The starting design is a 67-residue minibinder that lays an edge strand and a helix against the regulatory chain of an archaeal aspartate carbamoyltransferase. Every structure and binding outcome here is a model's prediction, with no assay behind it.

Target sequence: MPVEKTLKIEKIGKGTVIDHIPVGRAFQVLKILNISGDAGVTVSIAVHVKSKKLGLKDVIKIEDRILDSTELNKIAFVANGATISIVENYDVIKKFTVKPPDIITGILKCSNERCITNSGENVKSSFSLISKNPLMIKCHYCEREMEIDEIIQNII

Starting design: MKTITIEIEGLKITLFKNEIIEFREPGGDPILIKFKDNSIELKGNNIKDLIKVAEIVKKAIKEYEKQ

Here is the predicted structure of the unmutated complex.
């Protein structure tokens, strides 16, 4: 007589699904959620999943939480092109993709420690998106250019 | 049968296909970990603990792929 004990990453009844995360980046998305949000909600993660769109992906399912625009803009840098599904009553009620905005204010720290935005002068950081592939941004104040790894490391 | 090995705080844990283990720090909530079709599924309710385990799992899968 088999006795089965199974873990199922099941459909969520209400919350948010973050799909098409580049494989290996789920934990960075979790860090964004931890900075911005309440701990204690149930989270399910599938790491290294086959994907028709990406070849391989990560997926995060968050019960009972809807992401705000600040969180979505941060996630867009970690997981450019990720698909966000908002779920209610086990139905997807809204579905969209995220992409980095052309102008980025207040969500990234400039990697130049000498930048005025890092000097304690209470000047918000501001960047322009200068390339999408490879992803590159440029600081409006000190003109430091930042590539994807620097961007991810400096998300506030 | 393919397996994946995860090392958490010096403890090596070998997962067979569809095997589920529970990882719990003292006084903490459990994280369920399942090896499925070359992917790893995690479930828990503490994001800080999930971040740590997800990073470990990422590294373990990279080593698994080298085999």
């Amino acid at each position: 007589m088999p006795v089965e004990k199974t873990l199922k990453i099941e459909k969520i009844g209400k919350g948010t699904v973050i799909d098409h995360i580049p494989v290996g980046r789920a934990f960075q998305v979790l860090k964004i959620l931890n900075i911005s949000g309440d701990a204690g909600v149930t989270v399910s993660i599938a790491v290294h999943v086959k994907s028709k769109k990406l070849g391989l992906k990560d997926v995060i399912k968050i019960e009972d939480r809807i992401l705000d625009s600040t969180e979505l803009n941060k996630i867009a840098f970690v997981a450019n092109g990720a698909t966000i599904s908002i779920v209610e009553n086990y139905d997807v009620i809204k579905k969209f993709t995220v992409k980095p905005p052309d102008i980025i204010t207040g969500i990234l720290k400039c990697s130049n420690e000498r930048c005025i935005t890092n000097s304690g002068e209470n000047v918000k950081s501001s960047f322009s998106l200068i390339s999408k592939n490879p992803l590159m941004i440029k600081c409006h104040y000190c003109e430091r250019e930042m590539e994807i790894d620097e961007i991810i490391q400096n998300i506030i | 049968m393919k397996t994946i090995t995860i090392e958490i705080e010096g403890l090596k844990i070998t997962l067979f296909k569809n095997e589920i283990i529970e990882f719990r720090e003292p006084g903490g909530d459990p994280i369920l970990i399942k090896f499925k079709d070359n992917s790893i599924e995690l479930k828990g309710n503490n994001i800080k603990d999930l971040i740590k385990v997800a990073e470990i799992v990422k590294k373990a899968i990279k080593e698994y792929e080298k085999q």

The binder's fifth strand pairs with a target strand: Ile40, Leu42 and Gly44 make backbone hydrogen bonds to the target's Val47, Ile45 and Val43, respectively. The binder's helix covers the neighboring surface, with Ile47 and Ile51 near the target's Leu30 and Asn34, Ala54 and Lys58 at its Phe27, and Ile61 and Glu65 at its His48. On the other side of the paired strands, the binder meets the target's loop residues Leu7 and Ile9. This is the first working design, against which mutants are compared until one replaces it.

Ala54Leu makes predicted binding weaker. Leucine touches the target's Phe27 as alanine does, and the binder's Ile51 now reaches that ring too. Farther along the helix, however, Val57 loses the target's Val47, and Lys58 loses its Gly24 and Phe27. The larger side chain probably props the helix away from the surface.

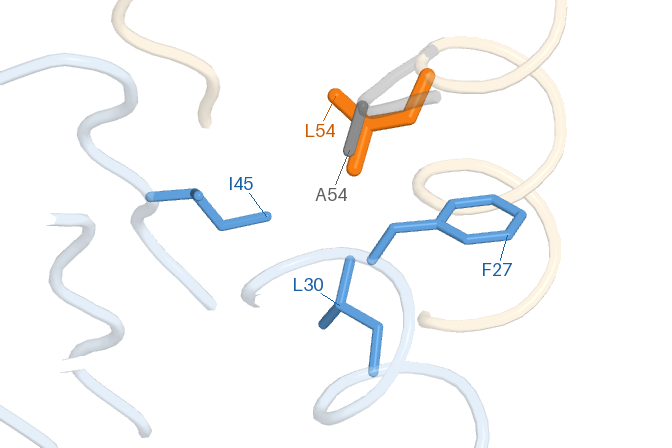
Ala54Leu beside the target's Phe27, Leu30 and Ile45, with the old side chain in gray, the new one in orange and target residues in blue. These views use one predicted model apiece and draw its polar contacts as dashes; the description keeps to bonds found in a majority of the models.

Ile40Val leaves predicted affinity essentially unchanged. The backbone hydrogen bond to the target's Val47 persists. Both residues are beta-branched and suit a strand, so the missing carbon seems to matter little. Ile40 stays.

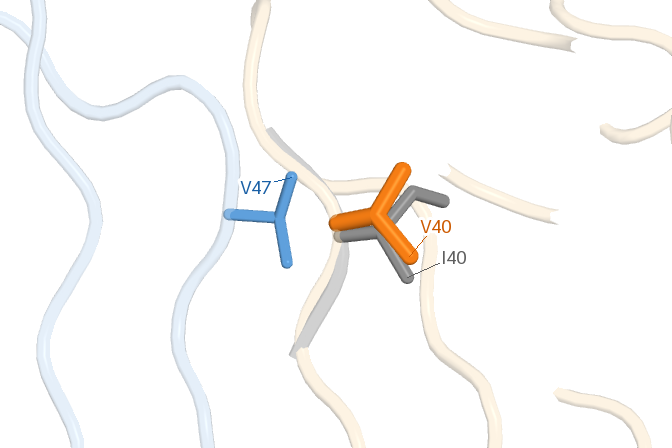
Ile40Val with the target's Val47.

With Asn46Ser, predicted affinity increases. Asparagine in this binder loop has no lasting target contact, and serine only brushes the target's Asp38. Elsewhere, the binder's Lys58 gains a hydrogen bond to the backbone of target Gly24, while its Lys48 leaves target Asn34. Serine may help seat the helix that follows, though the contacts do not establish this. Ser46 enters the working design.

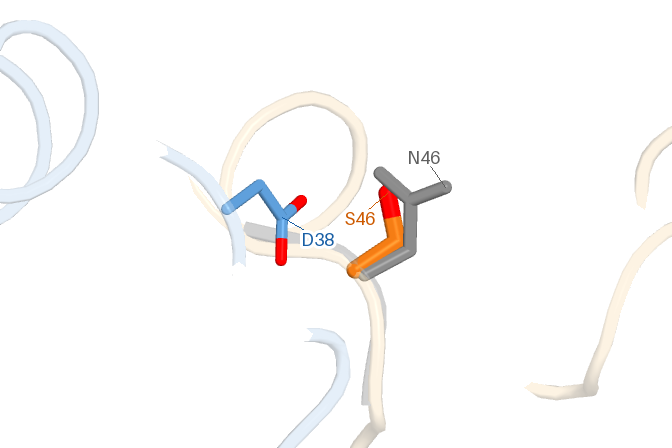
Asn46Ser with the target's Asp38.

For Val57Ile, predicted binding is much weaker. Valine in the binder helix rests against the target's Val47, whereas isoleucine finds no steady partner. The binder's Lys58 also releases target Gly24, and its Glu55 leaves Phe27. New hydrogen bonds from the binder's Ser46 and Lys48 to target Asp38 do not compensate. One extra carbon appears enough to shift a closely fitted helix.

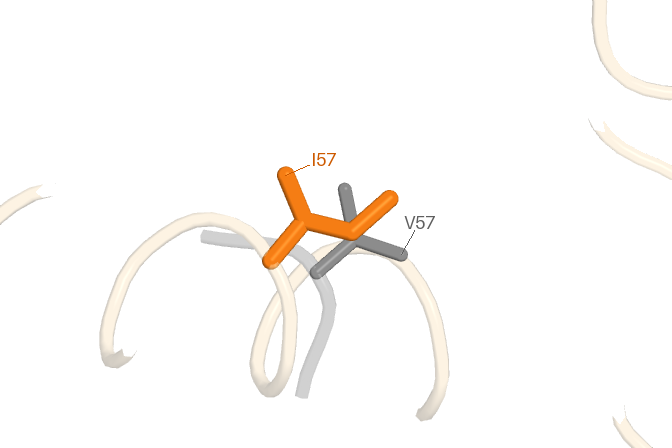
Val57Ile, with the old binder laid onto the new pose and no target residue near enough to draw.

Lys58Gln gives about the same predicted affinity. Lysine bonds to the backbone of the target's Gly24 and leans on Phe27. Glutamine still touches Gly24, reaches Val47 and hydrogen-bonds to the target's Asp58, while the binder's Val57 and Ile61 lose Val47. Gains and losses seem to cancel, and the lysine is kept.

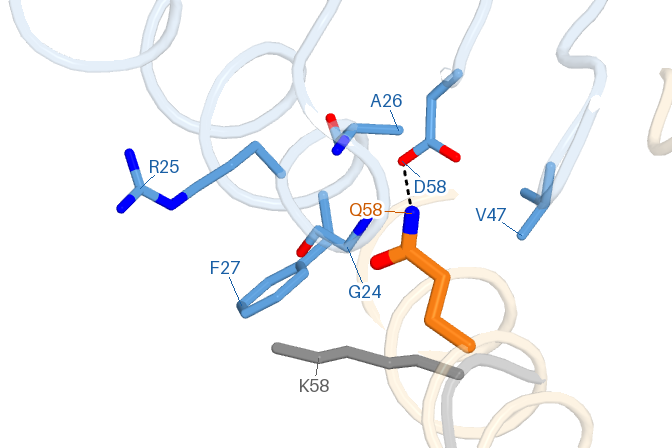
Lys58Gln among the target's Gly24, Phe27, Val47 and Asp58.

Ser39Asn decreases predicted affinity. Serine, at the start of the pairing strand, touches the target's Val49. Asparagine keeps that contact and adds His48, and the binder's Glu55 forms a salt bridge with target Lys31. These additions do not explain the decline, although asparagine is generally a poor strand former.

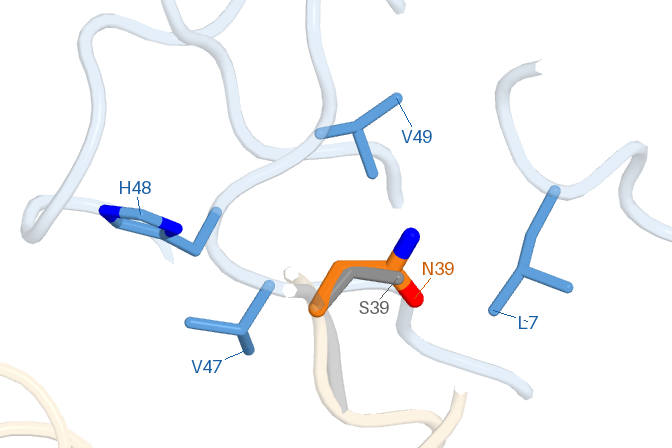
Ser39Asn near the target's Val47, His48 and Val49.

Under Gly44Ile, predicted binding is far weaker. Glycine makes a backbone hydrogen bond to the target's Val43, but with isoleucine the model cannot place the binder reliably. A branched side chain may crowd the end of the paired strand or prevent a backbone shape that glycine adopts easily.

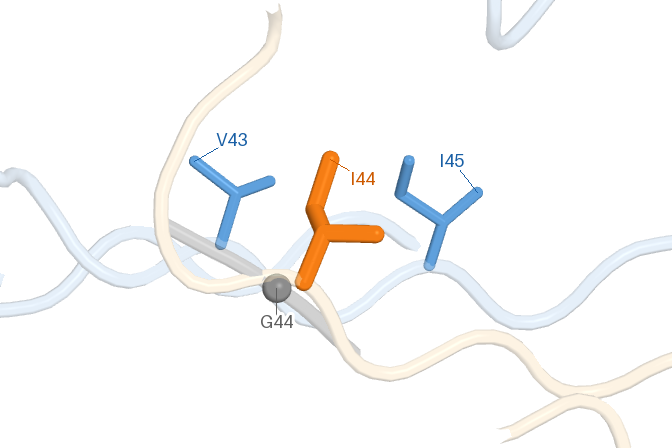
Gly44Ile beside the target's Val43 and Ile45.

Ser39Tyr has little effect on predicted binding. Tyrosine extends serine's contact with target Val49 to Ala46 and His48, and the salt bridge from binder Glu55 to target Lys31 appears again. Since this large residue is tolerated, bulk is unlikely to be asparagine's problem here, and tyrosine's greater ease in strands may be the difference. Ser39 remains.

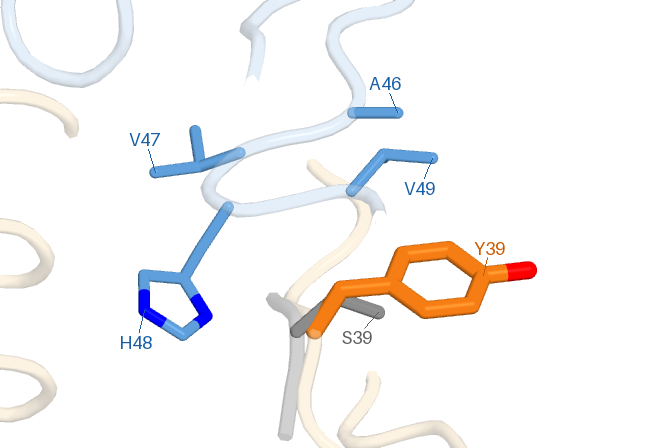
Ser39Tyr over the target's Ala46, His48 and Val49.

Predicted affinity decreases with Ile33Val. Isoleucine, in the binder's fourth strand, has no consistent target contact, and valine merely grazes the target's Leu7. The larger differences are in the helix: Glu55 loses target Phe27, Val57 loses Val47 and Lys58 loses its bond to Gly24, although Ile61 gains Phe27. Ile33 may support the helix from within the binder.

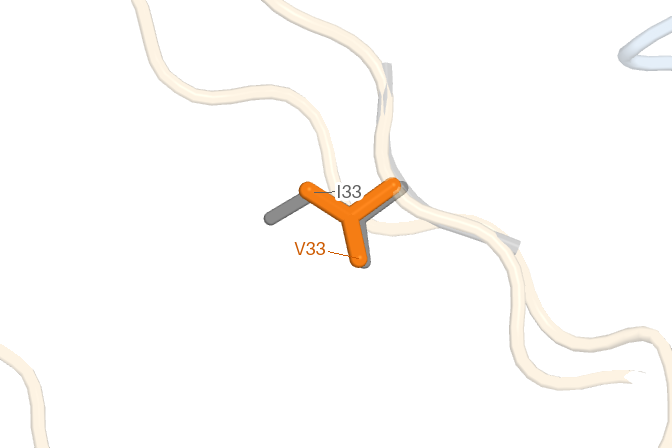
Ile33Val, with no target residue close enough to be shown.

Leu42Phe sharply decreases predicted affinity. Phenylalanine retains leucine's backbone bond and side-chain contact with the target's Ile45, and also reaches Phe27 and Val47. Yet the binder's Glu55 and Val57 lose those same two residues, and its Lys58 no longer bonds to target Gly24. The ring probably takes up room the helix needs. The binder's Ser46 and Lys48 again bond to target Asp38 without rescuing the mutant.

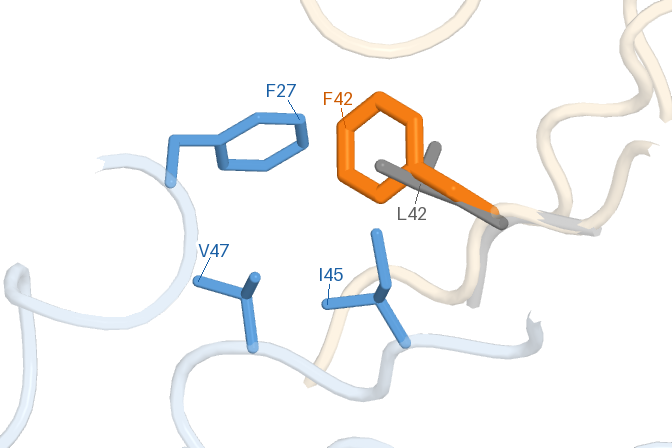
Leu42Phe among the target's Phe27, Ile45 and Val47.

With Asn45Tyr, predicted binding is much weaker. In the working design, this loop asparagine lightly contacts the target's Asp38, Gly40, Val41 and Thr42, and tyrosine skims all but Asp38. The binder's Ile47 loses its backbone hydrogen bond to Asp38, and its Glu55 leaves Phe27. Despite a new salt bridge from binder Lys43 to target Glu10, the ring seems a poor fit where the two loops meet.

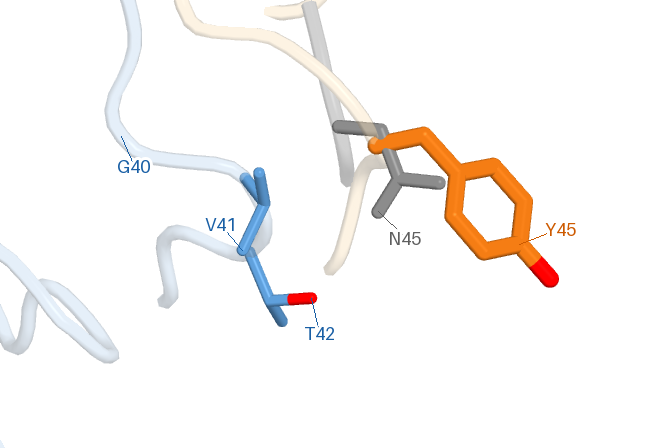
Asn45Tyr at the target's Gly40, Val41 and Thr42.

Ile33Val + Leu50Ile yields weaker predicted binding. Val33 again just reaches the target's Leu7, and Ile50 covers target Val43 and Ile45 as leucine does. The binder's Leu42 loses side-chain contact with Ile45, and its Glu55 and Val57 lose Phe27 and Val47. Ile33Val is unfavorable alone, so the decline cannot be pinned on Leu50Ile.

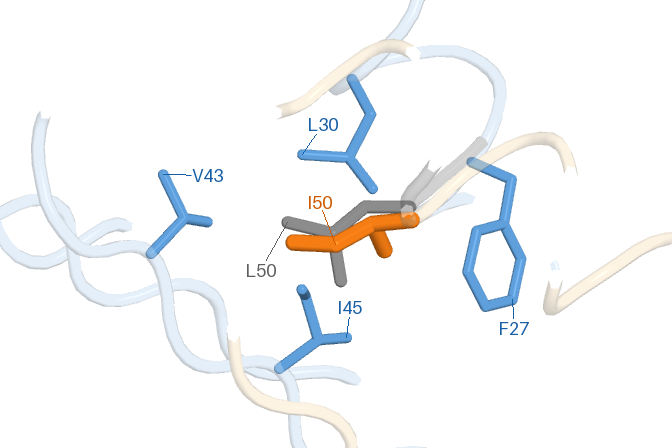
Leu50Ile with the target's Phe27, Leu30, Val43 and Ile45.

For Leu32Val + Ile40Val, predicted affinity holds steady. Val32 gives up leucine's contact with the target's Leu7, Val40 preserves the backbone bond to Val47, and the binder's Asn38 gains a hydrogen bond to His48. Because Ile40Val is neutral alone, the Leu32 contact looks dispensable or easily offset. Neither change is carried forward.

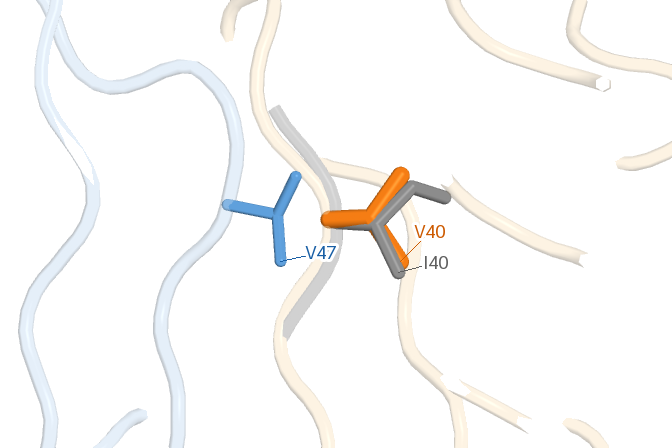
Ile40Val from the double mutant, beside the target's Val47.

Ile51Ser makes predicted binding weaker. Isoleucine lies across Leu30, Lys31 and Asn34 of the target helix. Serine keeps only Leu30 of these and hydrogen-bonds to the backbone of target Phe27, while the binder's Ser46 and Lys48 bond to target Asp38. These polar links apparently cannot replace the nonpolar surface that isoleucine buries between the helices.

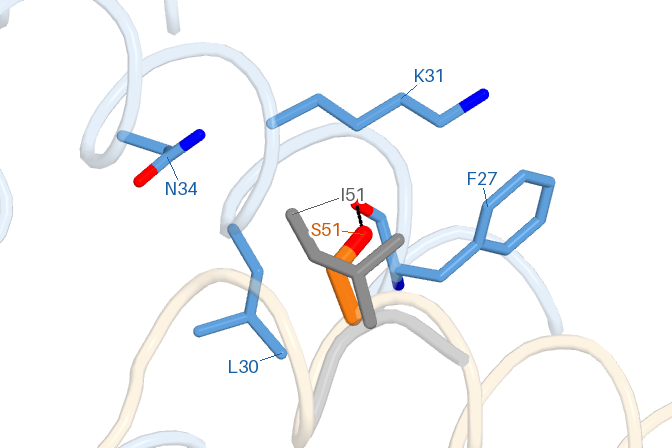
Ile51Ser facing the target's Phe27, Leu30, Lys31 and Asn34.

Predicted affinity decreases greatly with Glu41Pro + Ser46Ala. Beforehand, Glu41 touches the target's Ile9 and Ser46 brushes its Asp38; afterward, no dependable binding arrangement emerges. Proline lacks a backbone NH and distorts strands, making it a plausible culprit in the middle of the paired edge. Alanine also removes the serine hydroxyl, however, and the two effects cannot be separated.

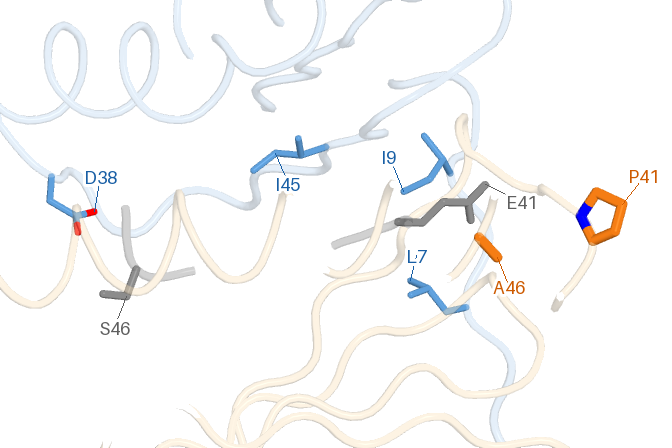
Glu41Pro + Ser46Ala laid onto the earlier design's pose, with the target's Leu7, Ile9, Asp38 and Ile45.

Asn45Ile leaves predicted binding far weaker. Asparagine's light contacts with the target's loop give way to a complex whose arrangement is uncertain. Taken with the tyrosine result, this suggests that the position tolerates large hydrophobic residues poorly.

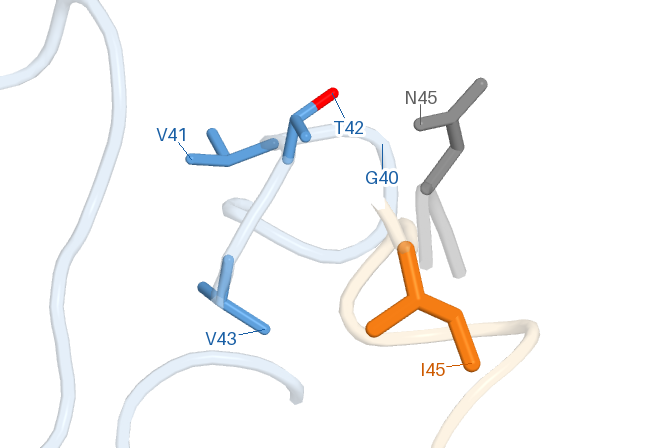
Asn45Ile near the target's Gly40, Val41, Thr42 and Val43.

With Asn45Thr, predicted affinity is roughly unchanged. Threonine settles against the target's Val41 in place of asparagine's scattered, glancing contacts. It is beta-branched like isoleucine, so branching alone cannot explain that mutant, and small size or polarity is the likelier requirement. The working design keeps Asn45.

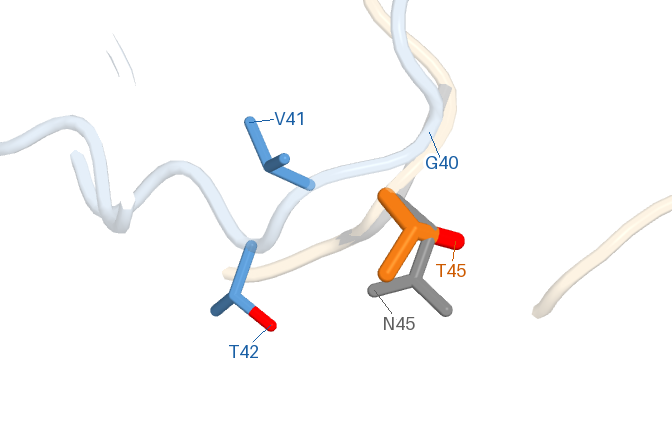
Asn45Thr beside the target's Gly40, Val41 and Thr42.

Phe16Lys + Glu41Leu makes predicted binding stronger. Position 16, in a binder loop, has no stable target contact with either residue. At position 41, glutamate touches only the target's Ile9, while leucine meets Leu7, Ile9 and Ala46, a nonpolar patch that should suit it better than a charge. The binder's Asn38 gains hydrogen bonds to target His48 and contact with Lys50. Meanwhile its Ser39 leaves Val49, Glu55 leaves Phe27, and Lys58 loses its bond to Gly24. Leucine offers the more direct explanation, but neither change is tested alone. Both join the working design.

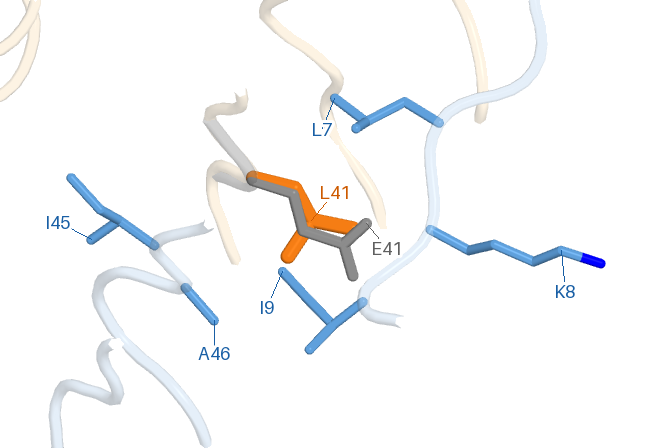
Glu41Leu among the target's Leu7, Ile9 and Ala46.

Ile20Asp + Tyr64Glu produces no clear shift in predicted affinity. Ile20 has only a faint contact with the target's Lys5, and Tyr64 rests on its His48; neither acidic replacement holds a target contact. The binder's Glu55 and Lys58 return to target Phe27, while its Leu42 leaves that ring and its Asn38 loses part of its hold around His48. The exchanges may balance, and the pair is not adopted.

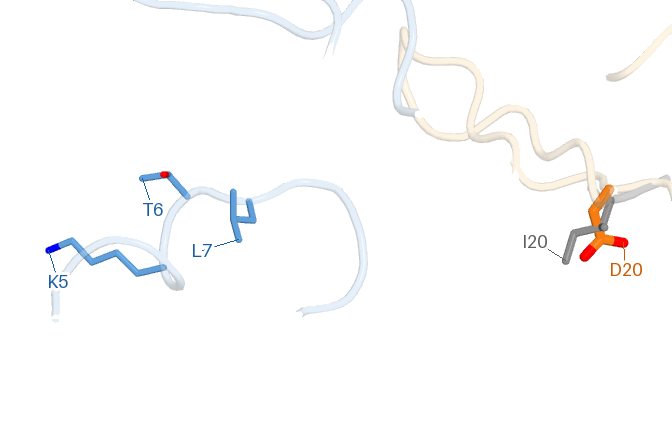
Ile20Asp near the target's Lys5, Thr6 and Leu7.

The best design overall is the starting sequence with Phe16Lys + Glu41Leu + Asn46Ser. Its predicted binding is much stronger than that of the start, and its interface is modelled with confidence.

Final design: MKTITIEIEGLKITLKKNEIIEFREPGGDPILIKFKDNSILLKGNSIKDLIKVAEIVKKAIKEYEKQ

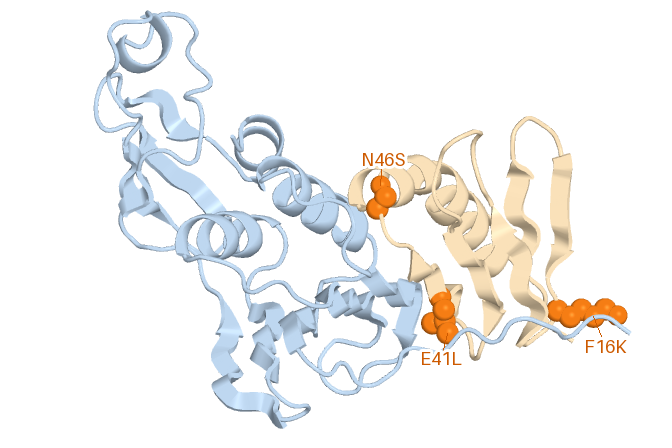
The whole final complex, with the target in pale blue, the binder in pale orange and side chains that differ from the start as orange spheres.

For this target, the predictions favor an unbroken edge strand, with binder positions 40, 42 and 44 bonded to the backbone of target Val47, Ile45 and Val43. Position 40 accepts isoleucine or valine, 42 prefers leucine to phenylalanine, and 44 is best left as glycine. Leucine at 41, introduced together with Lys16, covers the target's Leu7, Ile9 and Ala46. The loop after the strand favors small polar residues: asparagine or threonine at 45 and serine at 46.

In the binder helix, the predictions favor closely fitted nonpolar side chains: Ile47 and Ile51 against the target helix, Leu50 on target Val43 and Ile45, and compact Ala54 and Val57 by target Phe27, with Ile33 kept in the binder's fourth strand. The binder's Asn38 and Glu65 supply hydrogen bonds to target His48. Changes to avoid are added bulk at 42, 44, 54 or 57, large hydrophobic residues at 45, asparagine at 39, a small polar residue at 51, and probably proline in the paired strand. Extra contacts tend not to raise predicted affinity when they come at the cost of the helix's seat on the target's Phe27 and Val47.